Biochemist: The target is a RidA family protein from Actinomycetes.

Target sequence: MTLPFSTYRRAGNLVFLSGDVGFDKNGELVAGGLAAETTQTLANIDTKLQDLGLGLADVVSLTCYVTDITDKATMDGAYLEAFQGLPLPTRTTIEVSALPAGLSLEITAVAFDTGR

Starting minibinder sequence: DDVDNLSVEEVETIAENYAKAMEKSTMPADQRTRRQLLALIKEIRSGKTSLKELREKLAGFMAYLAG

This is the structural model for those sequences.
């Protein structure tokens, strides 16, 4: 399958990632709703960054797309746990009418590569 | 990169799991993706495609779903 987009692009020290969602490495949508999807989505972002020599500590900006904005506090709990001990990026959270496969959350990330 | 270490059985299982996740979706795009995953599973079972190529096709579906 030829993708109509890049999975990441570098622009100077900035690294722009395509979106990530809450499927685990076995192709299963994690059970446990938005909290579990938040944990898994951030773990998937961290894994993509590790392939580039980076990690969640290098994320400077996130956009979170949710299907139910009234559940934002549930996302925040899992989100803060994933970033525990790390600098927090900028963040925007918005509601969308649908995500593929009945997902509750998608996140796009921008990281900064200091060359460390 | 986990994809680069998958066995044929693991590629098939992951493709089956993605297809199952879309089974009840009413979105036409999800049903189109499901049909492509079912075709990949049939290709895996035929034994005619190299494991490297099967891994690449699976990785493409995984990336496409999120982007």
């Amino acid at each position: 399958m030829t993708l109509p987009f890049s999975t990441y692009r570098r622009a100077g020290n900035l690294v722009f990632l395509s979106g990530d969602v809450g499927f685990d490495k076995n192709g299963e949508l994690v059970a446990g709703g938005l909290a579990a999807e938040t944990t898994q989505t951030l773990a998937n972002i961290d894994t993509k960054l590790q392939d580039l020599g980076l990690g969640l500590a290098d994320v400077v900006s996130l956009t979170c797309y949710v299907t139910d904005i009234t559940d934002k506090a549930t996302m925040d709990g899992a989100y803060l746990e994933a970033f525990q001990g790390l600098p927090l990026p900028t963040r925007t959270t918005i509601e969308v009418s649908a995500l593929p496969a009945g997902l509750s959350l998608e996140i796009t990330a921008v990281a900064f590569d200091t060359g460390r | 990169d986990d994809v680069d270490n998958l066995s044929v059985e693991e590629v098939e299982t992951i493709a089956e799991n993605y297809a199952k996740a879309m089974e009840k979706s009413t979105m036409p795009a999800d049903q189109r993706t499901r049909r492509q995953l079912l075709a990949l599973i049939k290709e895996i079972r035929s034994g005619k495609t190299s494991l490297k190529e099967l891994r690449e096709k699976l990785a493409g579906f995984m990336a496409y779903l999120a982007g």

Structural biologist: All structures and outcomes here are computed, not measured experimentally.

Biochemist: Is binding lost with D30M?

Structural biologist: Yes, predicted binding declines sharply. In helix 2, the binder's Asp30 rests against target Pro100 and hydrogen-bonds to the Ala101 backbone. Methionine cannot replace that carboxylate, which may be why no reliable complex emerges. The starting design remains the parent sequence.

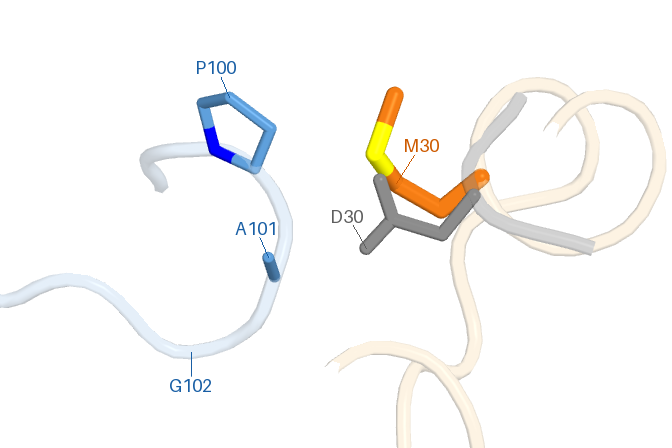
D30M is shown near target Pro100, Ala101 and Gly102, with the old side chain gray, the new one orange and target residues blue. These views use one predicted model apiece and draw its polar contacts as dashes; the text counts only contacts that most of the models share.

Biochemist: Does D2E+I14D+G67L make the association less stable?

Structural biologist: Yes, far less stable in the prediction, with no dependable placement. In the parent sequence, Ile14 of helix 1 lies against target Asn26, while loop residues Asp2 and Gly67 only graze the target. Losing the isoleucine contact or crowding the tail could matter, but this step cannot separate the substitutions.

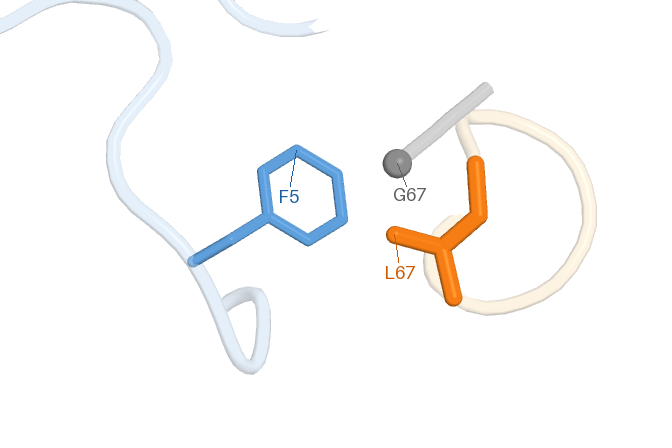
G67L is shown beside target Phe5.

Biochemist: With L65F, does the binder become less sticky?

Structural biologist: No, it is predicted to become stickier. In helix 3, the binder's Leu65 meets target Phe23 and Pro100; phenylalanine meets Phe23 and Ala101, plausibly adding favorable aromatic packing. Contacts with target Met1 disappear, but binder Ala63 reaches target Phe5, binder Tyr64 shifts to Pro100, and the binder's Gly67 backbone hydrogen-bonds to Glu106. L65F enters the parent sequence.

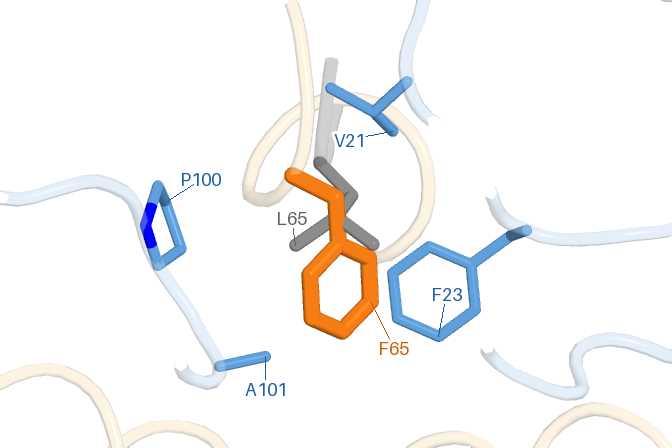
L65F is shown with target Val21, Phe23, Pro100 and Ala101.

Biochemist: Say whether T33I hurts or helps binding.

Structural biologist: It hurts predicted binding. Neither side chain at this helix 2 position touches the target consistently, so contacts don't explain the decline.

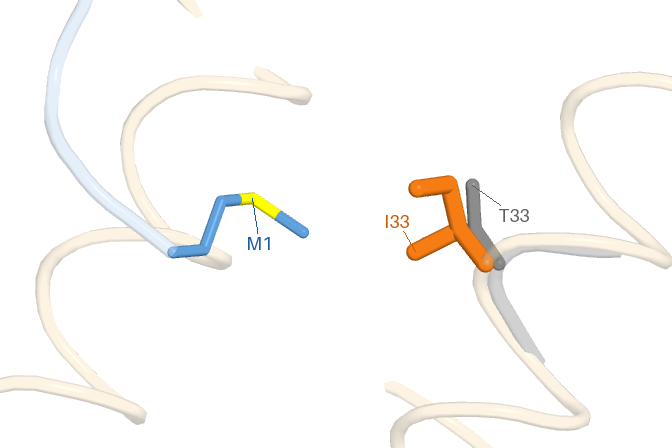
T33I is shown with target Met1.

Biochemist: What would you expect Y18N to do to binding strength?

Structural biologist: I would expect it to weaken greatly. The binder's Tyr18, in helix 1, lies against target Phe23 and Gly27. Small, polar asparagine probably cannot cover that surface, and the variant finds no convincing fit.

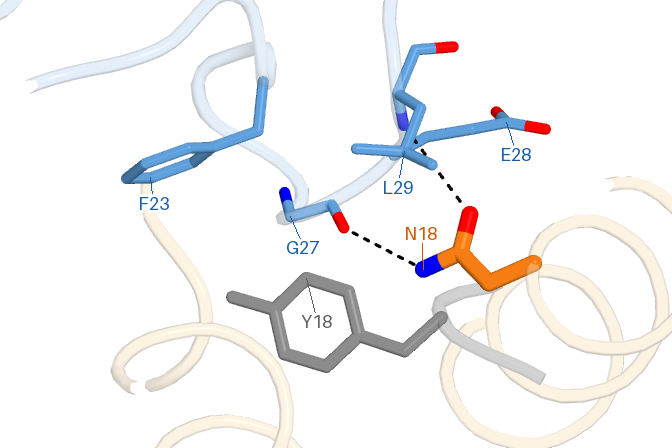
Y18N is shown near target Phe23, Gly27, Glu28 and Leu29.

Biochemist: Is binding lost with N17H+A59I+A66I?

Structural biologist: Yes, modelled binding declines. In helix 1, binder His17 preserves asparagine's hydrogen bond to the target's Asn26 backbone. In helix 3, Ile59 settles against target Thr2 and Leu3, where alanine made little contact. In the tail, Ile66 trades target Asp20 and Val21 for Phe5. That trade may be costly, though no substitution is isolated.

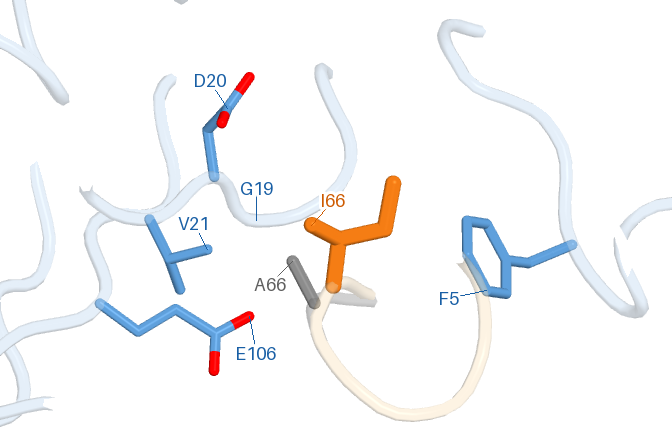
A66I is shown among target Phe5, Asp20, Val21 and Glu106.

Biochemist: Does T13I make the association less stable?

Structural biologist: No, predicted stability is about the same. Either side chain at this helix 1 position merely brushes target Asn26. The parent sequence keeps threonine.

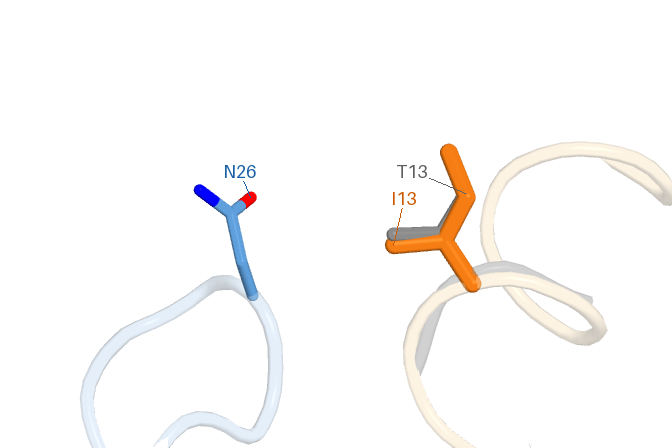
T13I is shown beside target Asn26.

Biochemist: With G67V, does the binder become less sticky?

Structural biologist: Yes, less sticky in the model. The binder's terminal valine touches target Glu106 but lacks glycine's backbone hydrogen bond to it, and binder Ala66 loses target Val21. A branched side chain may unseat the tail.

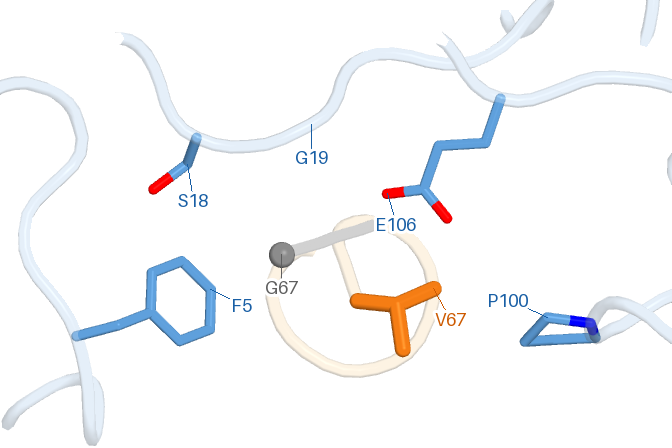
G67V is shown near target Phe5, Ser18, Gly19 and Glu106.

Biochemist: Does M27V hurt or help?

Structural biologist: It hurts predicted binding badly, leaving the binder's placement uncertain. Its loop residue Met27 only skims target Ala98 and Leu99, so direct contacts hardly explain so large an effect.

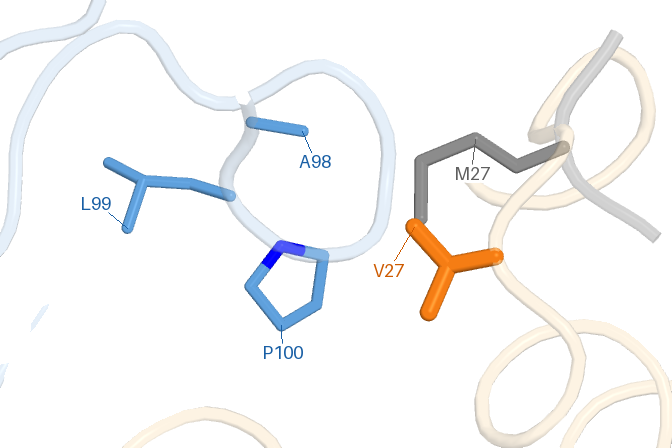
M27V is shown with target Ala98, Leu99 and Pro100.

Biochemist: What would you expect from Y18H+A59P+A66P?

Structural biologist: Much weaker predicted binding, with no trustworthy complex. Histidine offers target Phe23 a smaller ring than tyrosine does. Binder Pro59 could disrupt helix 3, and Pro66 could distort the tail where alanine meets target Asp20 and Val21. Any of these might contribute.

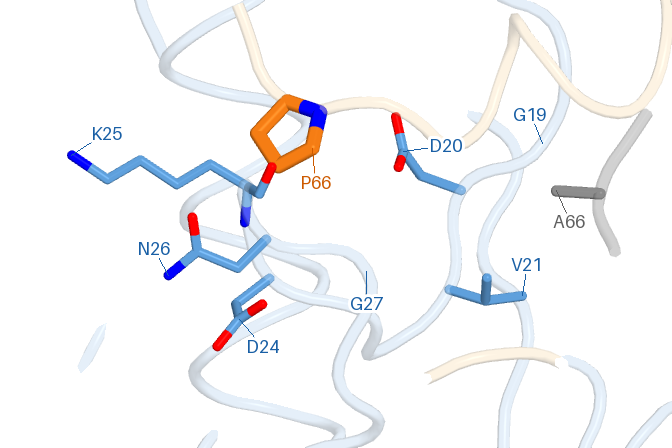
A66P is overlaid on the parent sequence's pose, near target Gly19, Asp20 and Val21.

Biochemist: Is binding lost with G67F?

Structural biologist: Yes, computed binding declines. The ring only grazes target Phe5, Ser18 and Gly19. As with valine, the hydrogen bond to target Glu106 disappears and binder Ala66 leaves Val21, suggesting that this terminus fits better without a side chain.

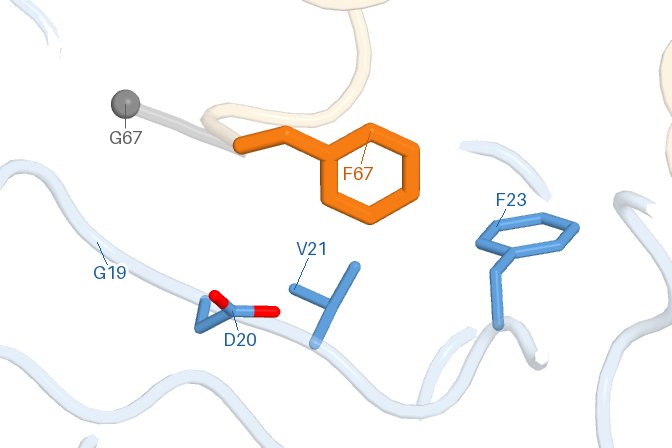
G67F is shown near target Gly19, Asp20, Val21 and Phe23, with the old binder overlaid on the new pose.

Biochemist: Does D1S+Y18W+A59K make the association less stable?

Structural biologist: No, it is predicted to become more stable. Binder Trp18 keeps tyrosine's contacts with target Phe23 and Gly27, perhaps covering them better. Position 1 still has no steady contact, Lys59 just brushes target Leu3, and binder Ala63 gains target Pro4. No substitution can take sole credit, and all three join the parent sequence.

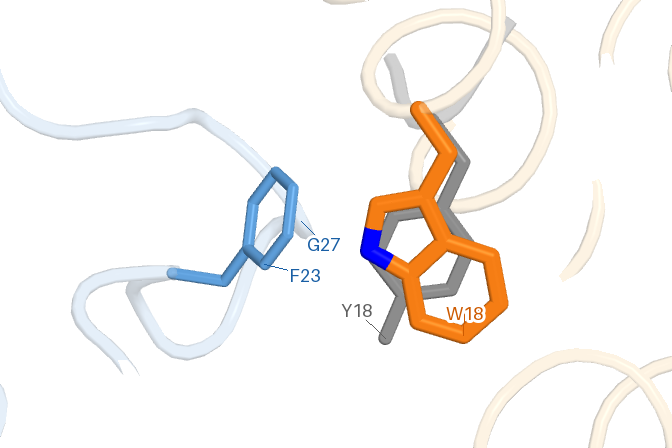
Y18W is shown against target Phe23 and Gly27.

Biochemist: With A63G, does the binder become less sticky?

Structural biologist: No, stickier by prediction. In helix 3, alanine presses against target Pro4 and Phe5, whereas glycine only skims Leu3 and Phe5. Binder Ala66 gains contact with target Asp20, so removing a methyl group may let the tail settle. A63G is carried forward.

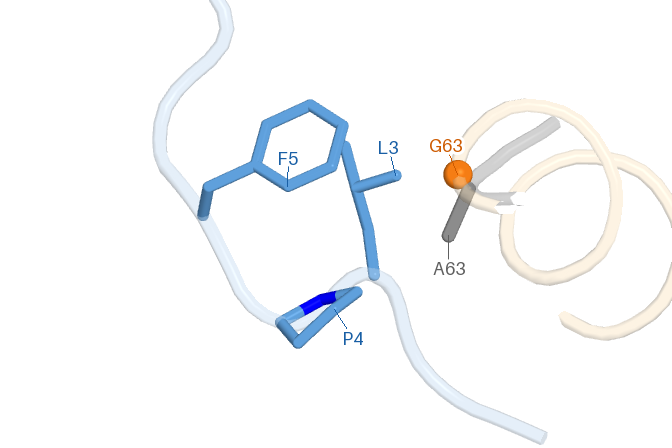
A63G is shown beside target Leu3, Pro4 and Phe5.

Biochemist: Say whether N17L hurts or helps.

Structural biologist: It hurts severely in the prediction, and no clear binding arrangement remains. The binder's Asn17 hydrogen-bonds to the target's Asn26 backbone and lies along Gly27 and Glu28. Leucine is similar in size but cannot form that bond, a likely cause.

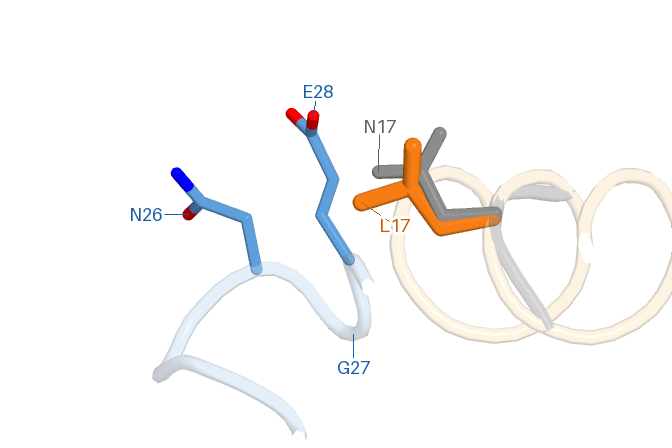
N17L is overlaid on the parent sequence's pose, beside target Asn26, Gly27 and Glu28.

Biochemist: What would you expect M22D to do to binding?

Structural biologist: I would expect a large loss, as no credible complex is modelled. Binder Met22, in helix 1, rests on target Ala101. Aspartate is shorter and charged, and probably costly to bury there.

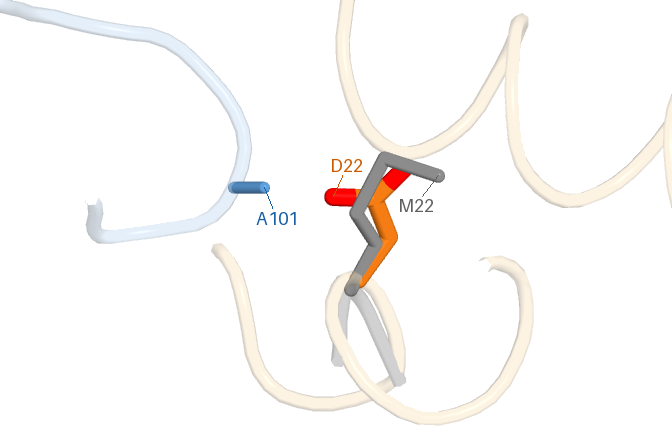
M22D is overlaid on the parent sequence's pose, near target Ala101.

Biochemist: Is binding lost with F65W?

Structural biologist: Yes, predicted binding declines. Tryptophan keeps target Phe23 and exchanges Ala101 for Val21, Pro100 and Leu103. However, the binder's tail loses its contacts with target Asp20 and Val21 and its hydrogen bond to Glu106. The larger ring seems to displace the tail, and Phe65 stays.

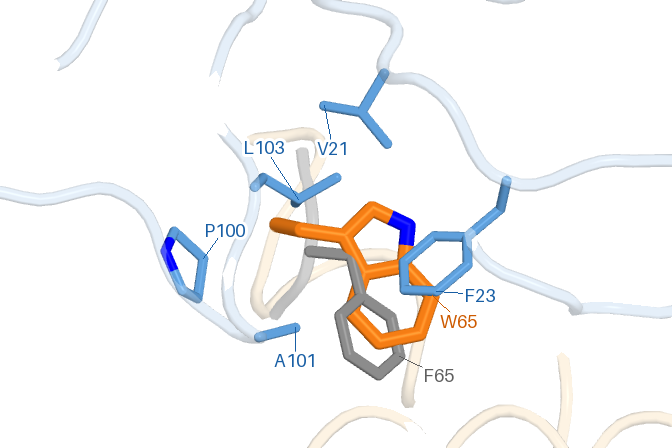
F65W is shown among target Val21, Phe23, Pro100, Ala101 and Leu103.

Biochemist: Which design is best overall?

Structural biologist: The one carrying D1S+Y18W+A59K+A63G+L65F, which is predicted to bind far better than the start and has a confidently modelled interface.

Final sequence: SDVDNLSVEEVETIAENWAKAMEKSTMPADQRTRRQLLALIKEIRSGKTSLKELREKLKGFMGYFAG

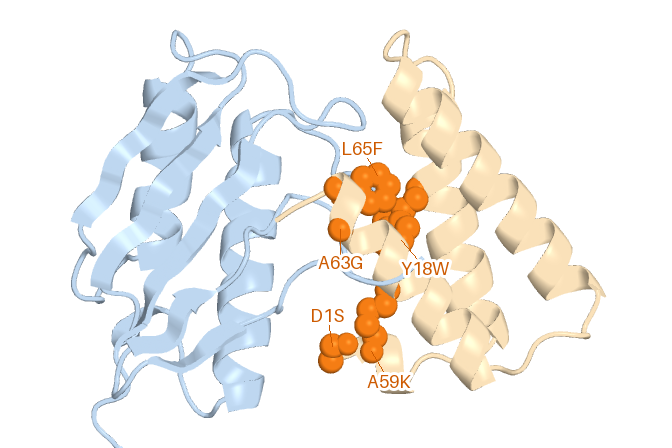
The final complex shows the target in pale blue and the binder in pale orange, with substituted side chains as orange spheres.

Biochemist: What does this target want from a binder?

Structural biologist: The predictions favor aromatic side chains around target Phe23: tryptophan or tyrosine at binder position 18, and phenylalanine, over leucine or tryptophan, at 65. They also favor polar partners for the target's loop backbones, with binder Asn17 bonding to Asn26 and binder Asp30 to Ala101. The binder's Met22 supplies nonpolar contact, while its Met27 and Thr33 are preferred for unclear reasons.

Near the binder's C-terminus, the models favor small residues. Gly63, Ala66 and Gly67 appear to let the tail reach target Asp20, Val21 and Glu106. They disfavor bulk that dislodges this tail, a negative charge at binder position 22, and hydrophobic replacements for the hydrogen-bonding side chains.